# Substitutions in a minibinder against a bacterial globin

A tyrosine on one of the target's helices marked the binding site, with acidic residues beside it and a nonpolar stretch leading to a basic patch. The target was a globin domain-containing protein from Candidatus Manganitrophaceae bacterium, and the binder was a helical minibinder of 93 residues. All structures were computed, and every verdict on binding was predicted from a modeled interface rather than measured.

Target sequence: MSEVRDSFKRISQMGFSDYFYNRLLTSDVKIRAMFHGTDFAKQKKALIDGVYVLIDYHEGGPLGKMSIRRLGEKHNRSHMNIPADLYEIWVDCFILTLSEKDPKFSASLELQWREVLKPGIDHMISNY

Starting design: SREVREIIRELRRILRDLQRAAARAEGEMRELLEELILLAQSLIKLQEVYGNVEYAHNIAENFLEDARGEGFPPRFMRRFERVRDRLRRVVNQ

Predicted starting complex, target first:
Amino acid sequence: MSEVRDSFKRISQMGFSDYFYNRLLTSDVKIRAMFHGTDFAKQKKALIDGVYVLIDYHEGGPLGKMSIRRLGEKHNRSHMNIPADLYEIWVDCFILTLSEKDPKFSASLELQWREVLKPGIDHMISNY
Amino acid sequence: SREVREIIRELRRILRDLQRAAARAEGEMRELLEELILLAQSLIKLQEVYGNVEYAHNIAENFLEDARGEGFPPRFMRRFERVRDRLRRVVNQ
């Protein structure tokens, strides 16, 4: 079990998604506009679900593999056209929120989270 | 819980049956069976590793809805539907 999984378990119990979206929506006007009219109760749940997928994708696990197969078979069914620079803001907001909420946050943990998140995010960018 | 352990046990039986079927299948049918293998493995991992029965239920529900009309073998789909229903009961109590 990785330090990242342990970190995710801790922050999932702390209302992490509330703090994350508050930060994300105040970080960039284009991002705020993209979320206009969003059901944030649903979106906060989608964040947690998405992090499970990203962690599993990095591990080469079945959930990550299944998500890739579904995307290929559904031809843009879950397609989100987010420019690569906005994903960078997304990751930075995630890490900053993590640094505020995970009592075990460290430079080492930040590097591990960035490494874990990168492959799945790079995959999403490559399909942009 | 006892019900979660029983659900995982059934998923392992489904997984074994899927693996045998996939080994004998070719082309599109093999690809469909391999996707069901990933589903079974995902549902097990979500419950055993992450302890998240609610997300396991939601993954099963979303998959079954998305998979309608895609040619998945009905005998396996009925078993996943029963798993999804058992997961729902656990989530709801």

## Step 1: E31R and L38N

Together, E31R and L38N were predicted to impair binding. In the binder's second helix, Leu38 had rested against target Pro62, Lys65 and Met66, which the polar asparagine only grazed. Binder Arg31 gave up the glutamate's faint contact with target Arg69. Poorer packing or charge repulsion could have been responsible, and the starting design was retained.

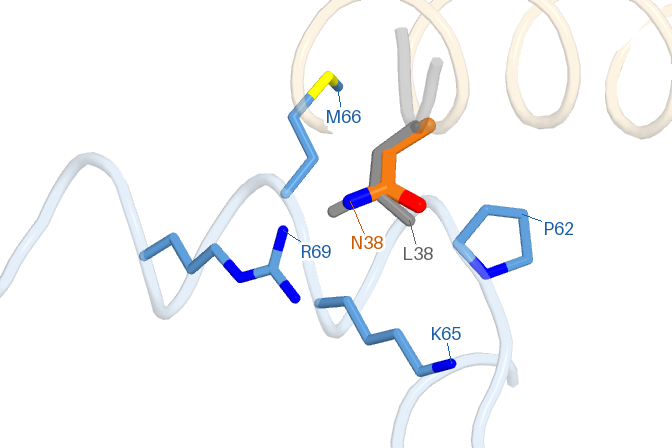
L38N near target Pro62, Lys65, Met66 and Arg69, with the old side chain gray, the new one orange and target residues blue. Here and below, any dashes link polar atoms that lie close in one sampled model; the description keeps to bonds found in a majority of the models.

## Step 2: L38G

Predicted affinity fell sharply with L38G alone, and the binder could no longer be placed reliably. Glycine removed the side chain that had covered target Pro62, Lys65 and Met66, and its flexibility may also have weakened the helix.

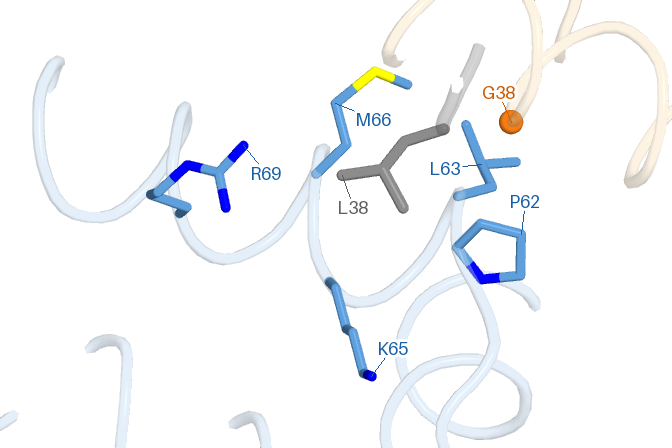
L38G beside target Pro62, Leu63, Lys65 and Met66.

## Step 3: E34A, V49I and Y55D

The combination of E34A, V49I and Y55D came out far behind in the prediction, with no dependable binding mode. Binder Glu34 and Val49 had been peripheral, whereas Tyr55, in the third helix, had lain against target Asp49 and Tyr52 and hydrogen-bonded to the Asp49 backbone. An aspartate there may have repelled Asp49, although its effect was not isolated.

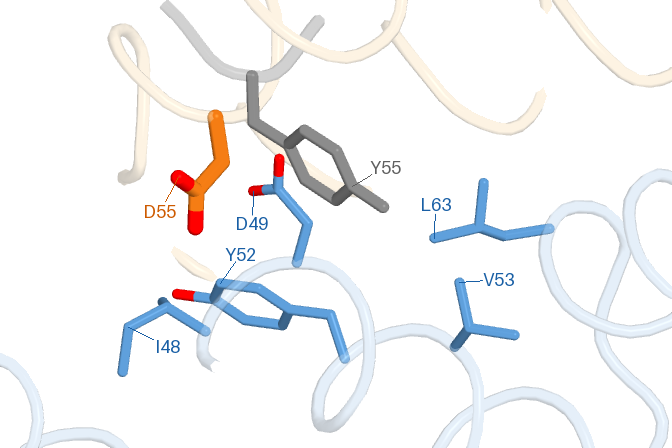
Y55D with target Ile48, Asp49 and Tyr52.

## Step 4: E54D and E70A

E54D with E70A was predicted to be tolerated, leaving binding about level, and was not adopted. Binder Asp54 formed a salt bridge with target Lys45, while alanine at loop position 70 lost the bridges to target Arg70 and Lys74 but relieved a close approach to Glu73, a like charge. These changes, with some losses elsewhere, may have balanced out.

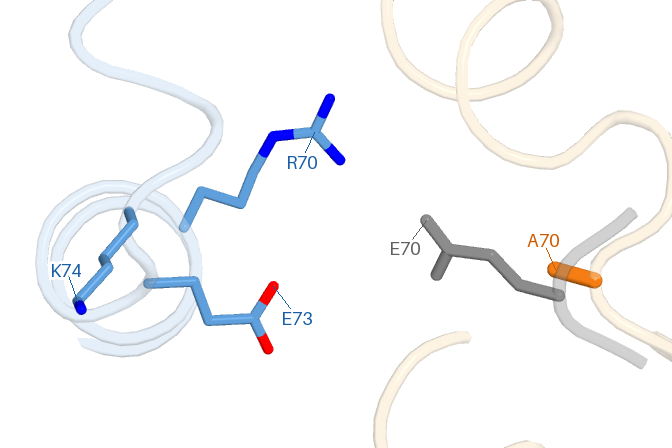
E70A opposite target Arg70, Glu73 and Lys74.

## Step 5: L38S, Y50F and E54N

The predicted effect of L38S, Y50F and E54N was strongly negative, and the model settled on no credible complex. Serine shortened the binder's nonpolar side chain at position 38, recalling the glycine result. Binder Tyr50, previously against target Arg5 and Tyr52, also lost its hydroxyl, and position 54 its charge, so the cause remained uncertain.

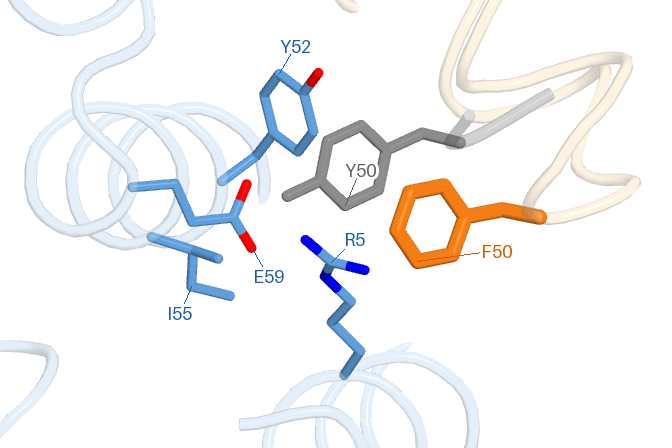
Y50F among target Arg5, Tyr52, Ile55 and Glu59.

## Step 6: E35N

E35N was predicted to improve binding and gave the best design so far. In the second helix, binder Glu35 had paired with target Arg70 but sat near the negatively charged Glu73. Asparagine instead leaned on target Arg69 and hydrogen-bonded to it, while binder Asn62, Phe63 and Asp66 gained packing against target Arg77, Leu71 and His75, respectively. A neutral amide may have suited this patch of mixed charge better than an acid.

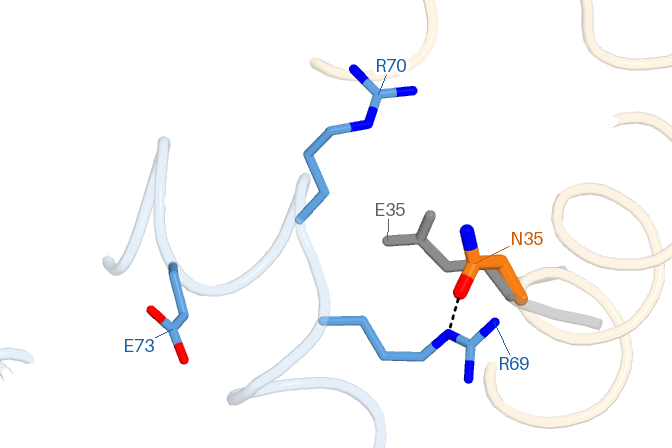
E35N near target Arg69, Arg70 and Glu73.

## Step 7: E31D

Adding E31D to the design carrying E35N left predicted affinity essentially unchanged, and it was not kept. Either acid at binder position 31 only brushed target Arg69, so side-chain length apparently mattered little.

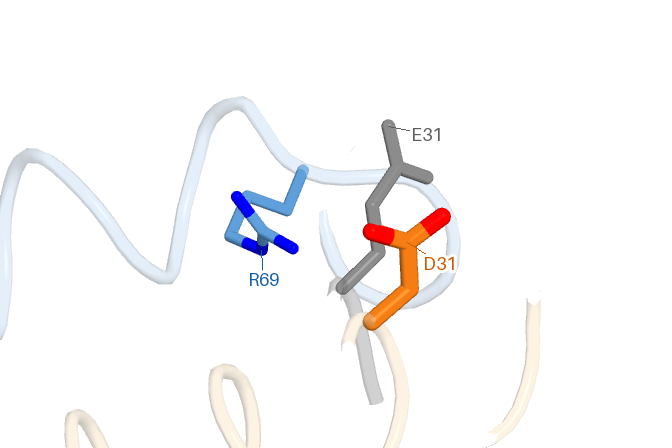
E31D beside target Arg69.

## Step 8: Y55S and A67L

Y55S and A67L jointly came out behind in the prediction. Binder Ser55 hydrogen-bonded to target Asp49 and stayed against Tyr52, while binder Leu67 scarcely reached target Arg70. Packing grew around target Asp49, Tyr52 and Ile55, but the third helix lost the packing gained in step 6. This comparison could not separate the two substitutions.

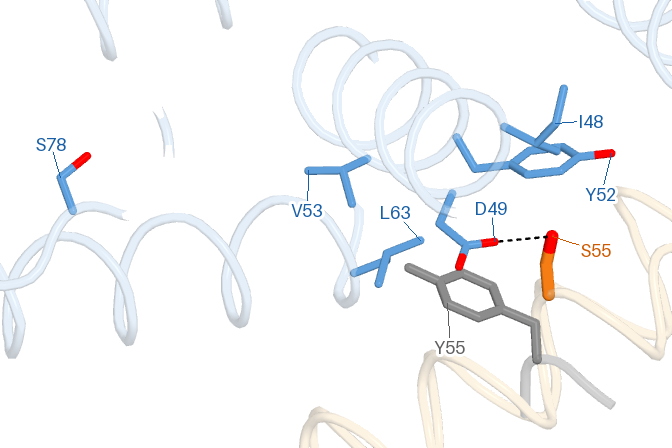
Y55S with target Asp49, Tyr52 and Leu63.

## Step 9: A67L

On its own, A67L was predicted to be damaging. The binder's new leucine settled against target Leu71, which alanine had hardly reached, but binder Phe63 lost its contact with that residue and Asn62 parted from target Arg77. The added bulk may have displaced neighbors that had fitted better.

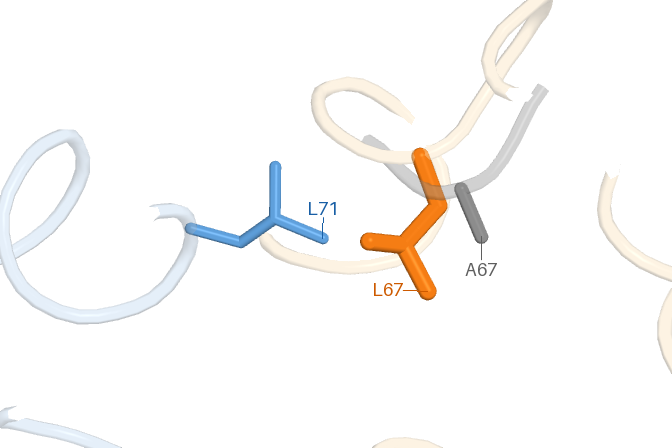
A67L next to target Leu71.

## Step 10: E34T, S42E and L46I

With E34T, S42E and L46I, predicted affinity fell steeply, and no trustworthy placement emerged. Binder Ser42 had hydrogen-bonded to the backbone of target Pro62 and Leu63, a close approach that probably left no room for glutamate. Removing the salt bridge from binder Glu34 to target Arg69, or adding two β-branched residues to the helix, could also have contributed.

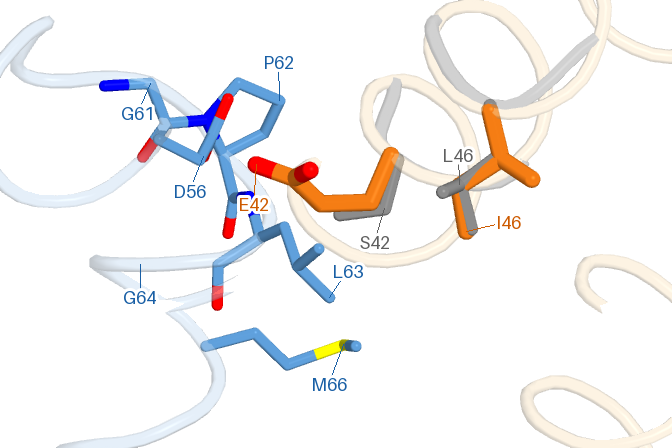
S42E and L46I, laid onto the earlier design's pose, near target Asp56, Pro62, Leu63 and Met66.

## Step 11: L38I and F72L

L38I combined with F72L was predicted to impair binding severely. The binder shifted, with Ile38 lying against target Leu63 and Met66, and loop residue Leu72 failed to keep the phenylalanine's contact with target Leu71. Hydrogen bonds appeared to target Lys9 and Ser12, but the links from binder Glu34 and Asn35 to target Arg69 disappeared. Both replacements were nonpolar, suggesting that shape mattered at one or both positions.

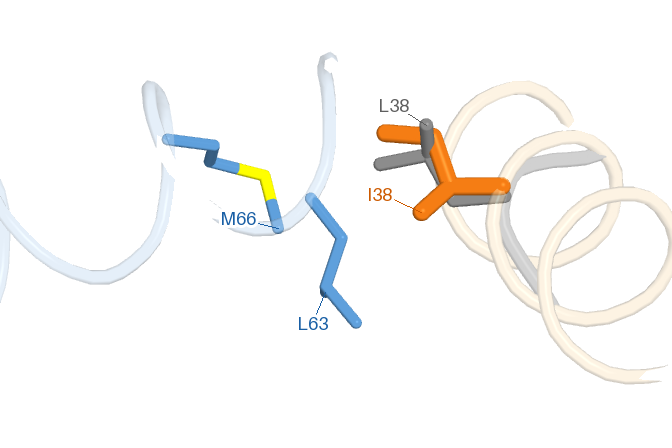
L38I with target Leu63 and Met66, the old binder laid onto the new pose.

## Step 12: K45A

K45A had a large negative predicted effect. From the second helix, binder Lys45 had formed salt bridges with target Asp56 and Glu59, whereas alanine merely skimmed target Pro62. Since this substitution came alone, leaving the acidic pair without that positive partner was the likely cause.

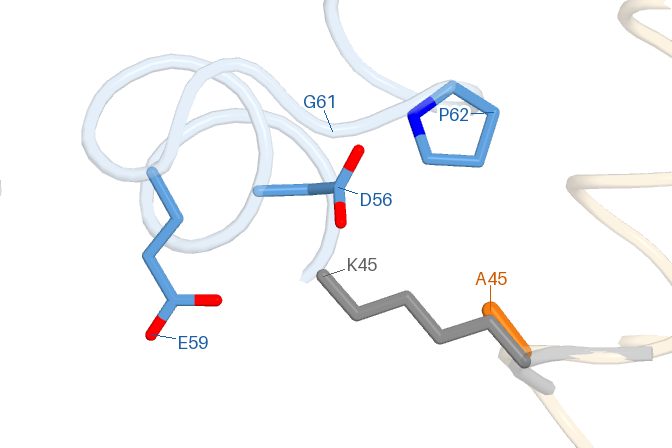
K45A facing target Asp56, Glu59 and Pro62.

## Step 13: S42N and E70Q

The pair S42N and E70Q was predicted to be highly damaging, and the binder's position became uncertain. Asparagine may have been too large for the space that binder Ser42 occupied against target Pro62 and Leu63, consistent with step 10. Glutamine, however, also removed the charge with which binder Glu70 had engaged target Arg70.

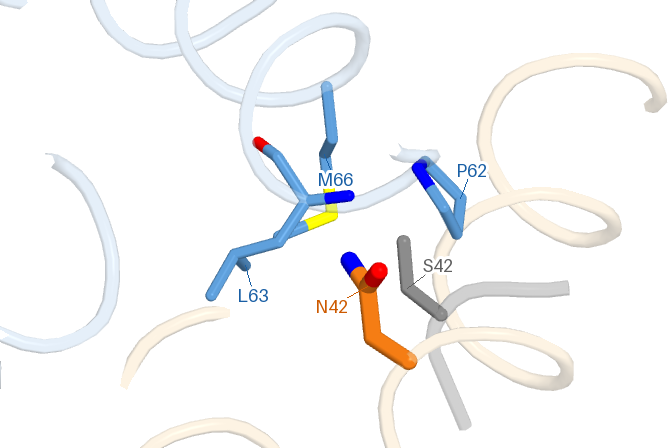
S42N beside target Pro62, Leu63 and Met66.

## Step 14: E31D and Y55S

Predicted affinity rose with E31D and Y55S, and both joined E35N in the best design so far. Binder Asp31 still had only marginal contact with target Arg69. Binder Ser55 hydrogen-bonded to target Asp49, Leu46 gained packing against target Tyr52 and Leu63, and Asn35 bonded to target Glu73, although the third helix lost the same packing as in step 8.

Because E31D alone had made no clear difference, Y55S probably supplied the gain, perhaps by letting neighboring side chains approach the target. A67L may have masked that benefit earlier.

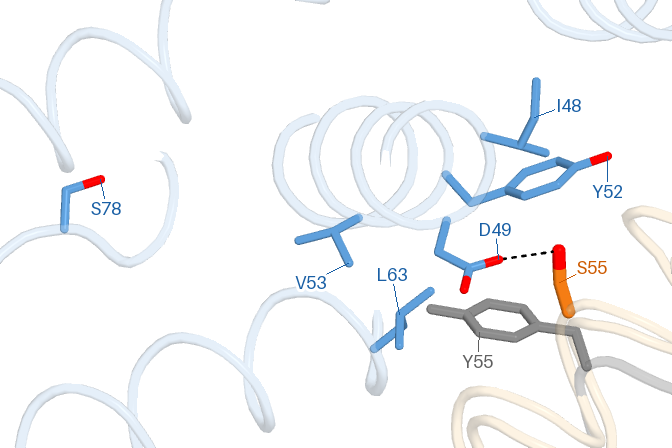
Y55S among target Ile48, Asp49, Tyr52 and Leu63.

## Step 15: R20E, R24E and N52A

R20E, R24E and N52A came out ahead in the prediction and were all carried forward. Binder positions 20 and 24, in the first helix, made no lasting target contact before or after their charge reversal. In the loop, binder Ala52 stayed against target Tyr52 without the former hydrogen bond. Elsewhere, binder Asp31 gained a backbone hydrogen bond with target Arg69, and binder Asn62 and Phe63 met target His75 and Leu71, while some polar links to target Arg70, Glu73 and Lys74 lapsed. A more negative binder may have suited the basic patch, but no single substitution could be credited.

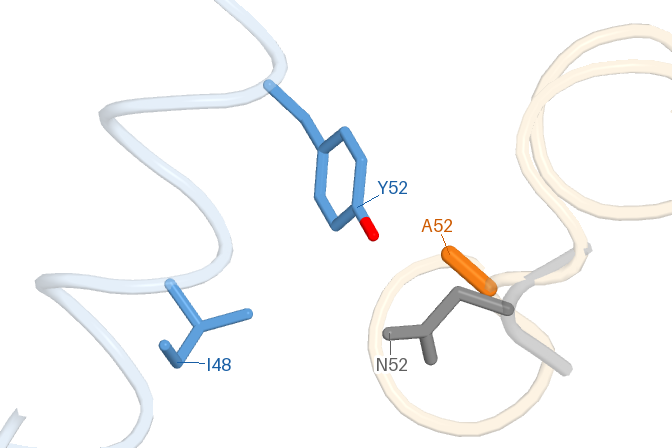
N52A near target Ile48 and Tyr52.

## Step 16: D31V

The predicted effect of D31V was negative, so aspartate was retained. Binder Val31 lost the backbone hydrogen bond with target Arg69, and third-helix packing against target Leu71 and His75 diminished. The missing charge or valine's poorer fit to a helix might have been responsible.

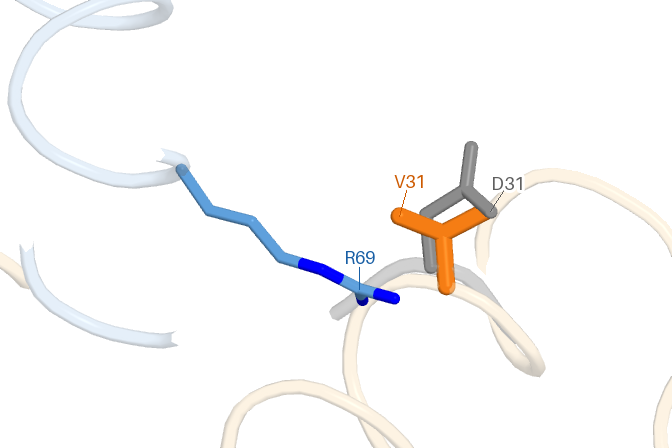
D31V next to target Arg69.

## The final design and the target's preferences

The best design overall came from step 15 and carried R20E, R24E, E31D, E35N, N52A and Y55S. It was far ahead of the starting design in the prediction, and its interface was modeled with confidence.

Final design: SREVREIIRELRRILRDLQEAAAEAEGEMRDLLENLILLAQSLIKLQEVYGAVESAHNIAENFLEDARGEGFPPRFMRRFERVRDRLRRVVNQ

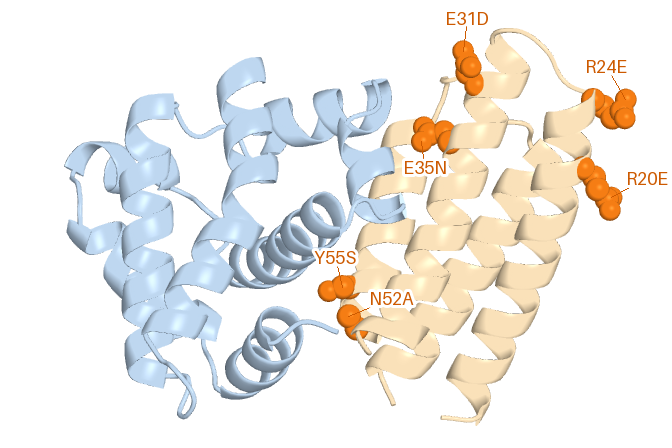
The whole final complex, with the target pale blue, the binder pale orange and side chains that differ from the start as orange spheres.

The predictions favored an interface anchored by the binder's second helix: leucine at 38 over target Pro62, Lys65 and Met66, a small serine at 42 against the target backbone, and lysine at 45 opposite target Asp56 and Glu59. Binder Leu46, Tyr50 and Ala52 surrounded target Tyr52, while binder Phe63 and Phe72 covered target Leu71. A neutral amide was favored at binder position 35, as was, less directly, a small hydrogen-bond donor at 55 facing target Asp49.

The predictions disfavored truncating binder Leu38 or Lys45, enlarging Ala67 to leucine, and exchanging the acid at 31 for valine. On evidence from combined substitutions only, they also argued against polar or β-branched residues at 38, larger side chains at 42 and an acid at 55.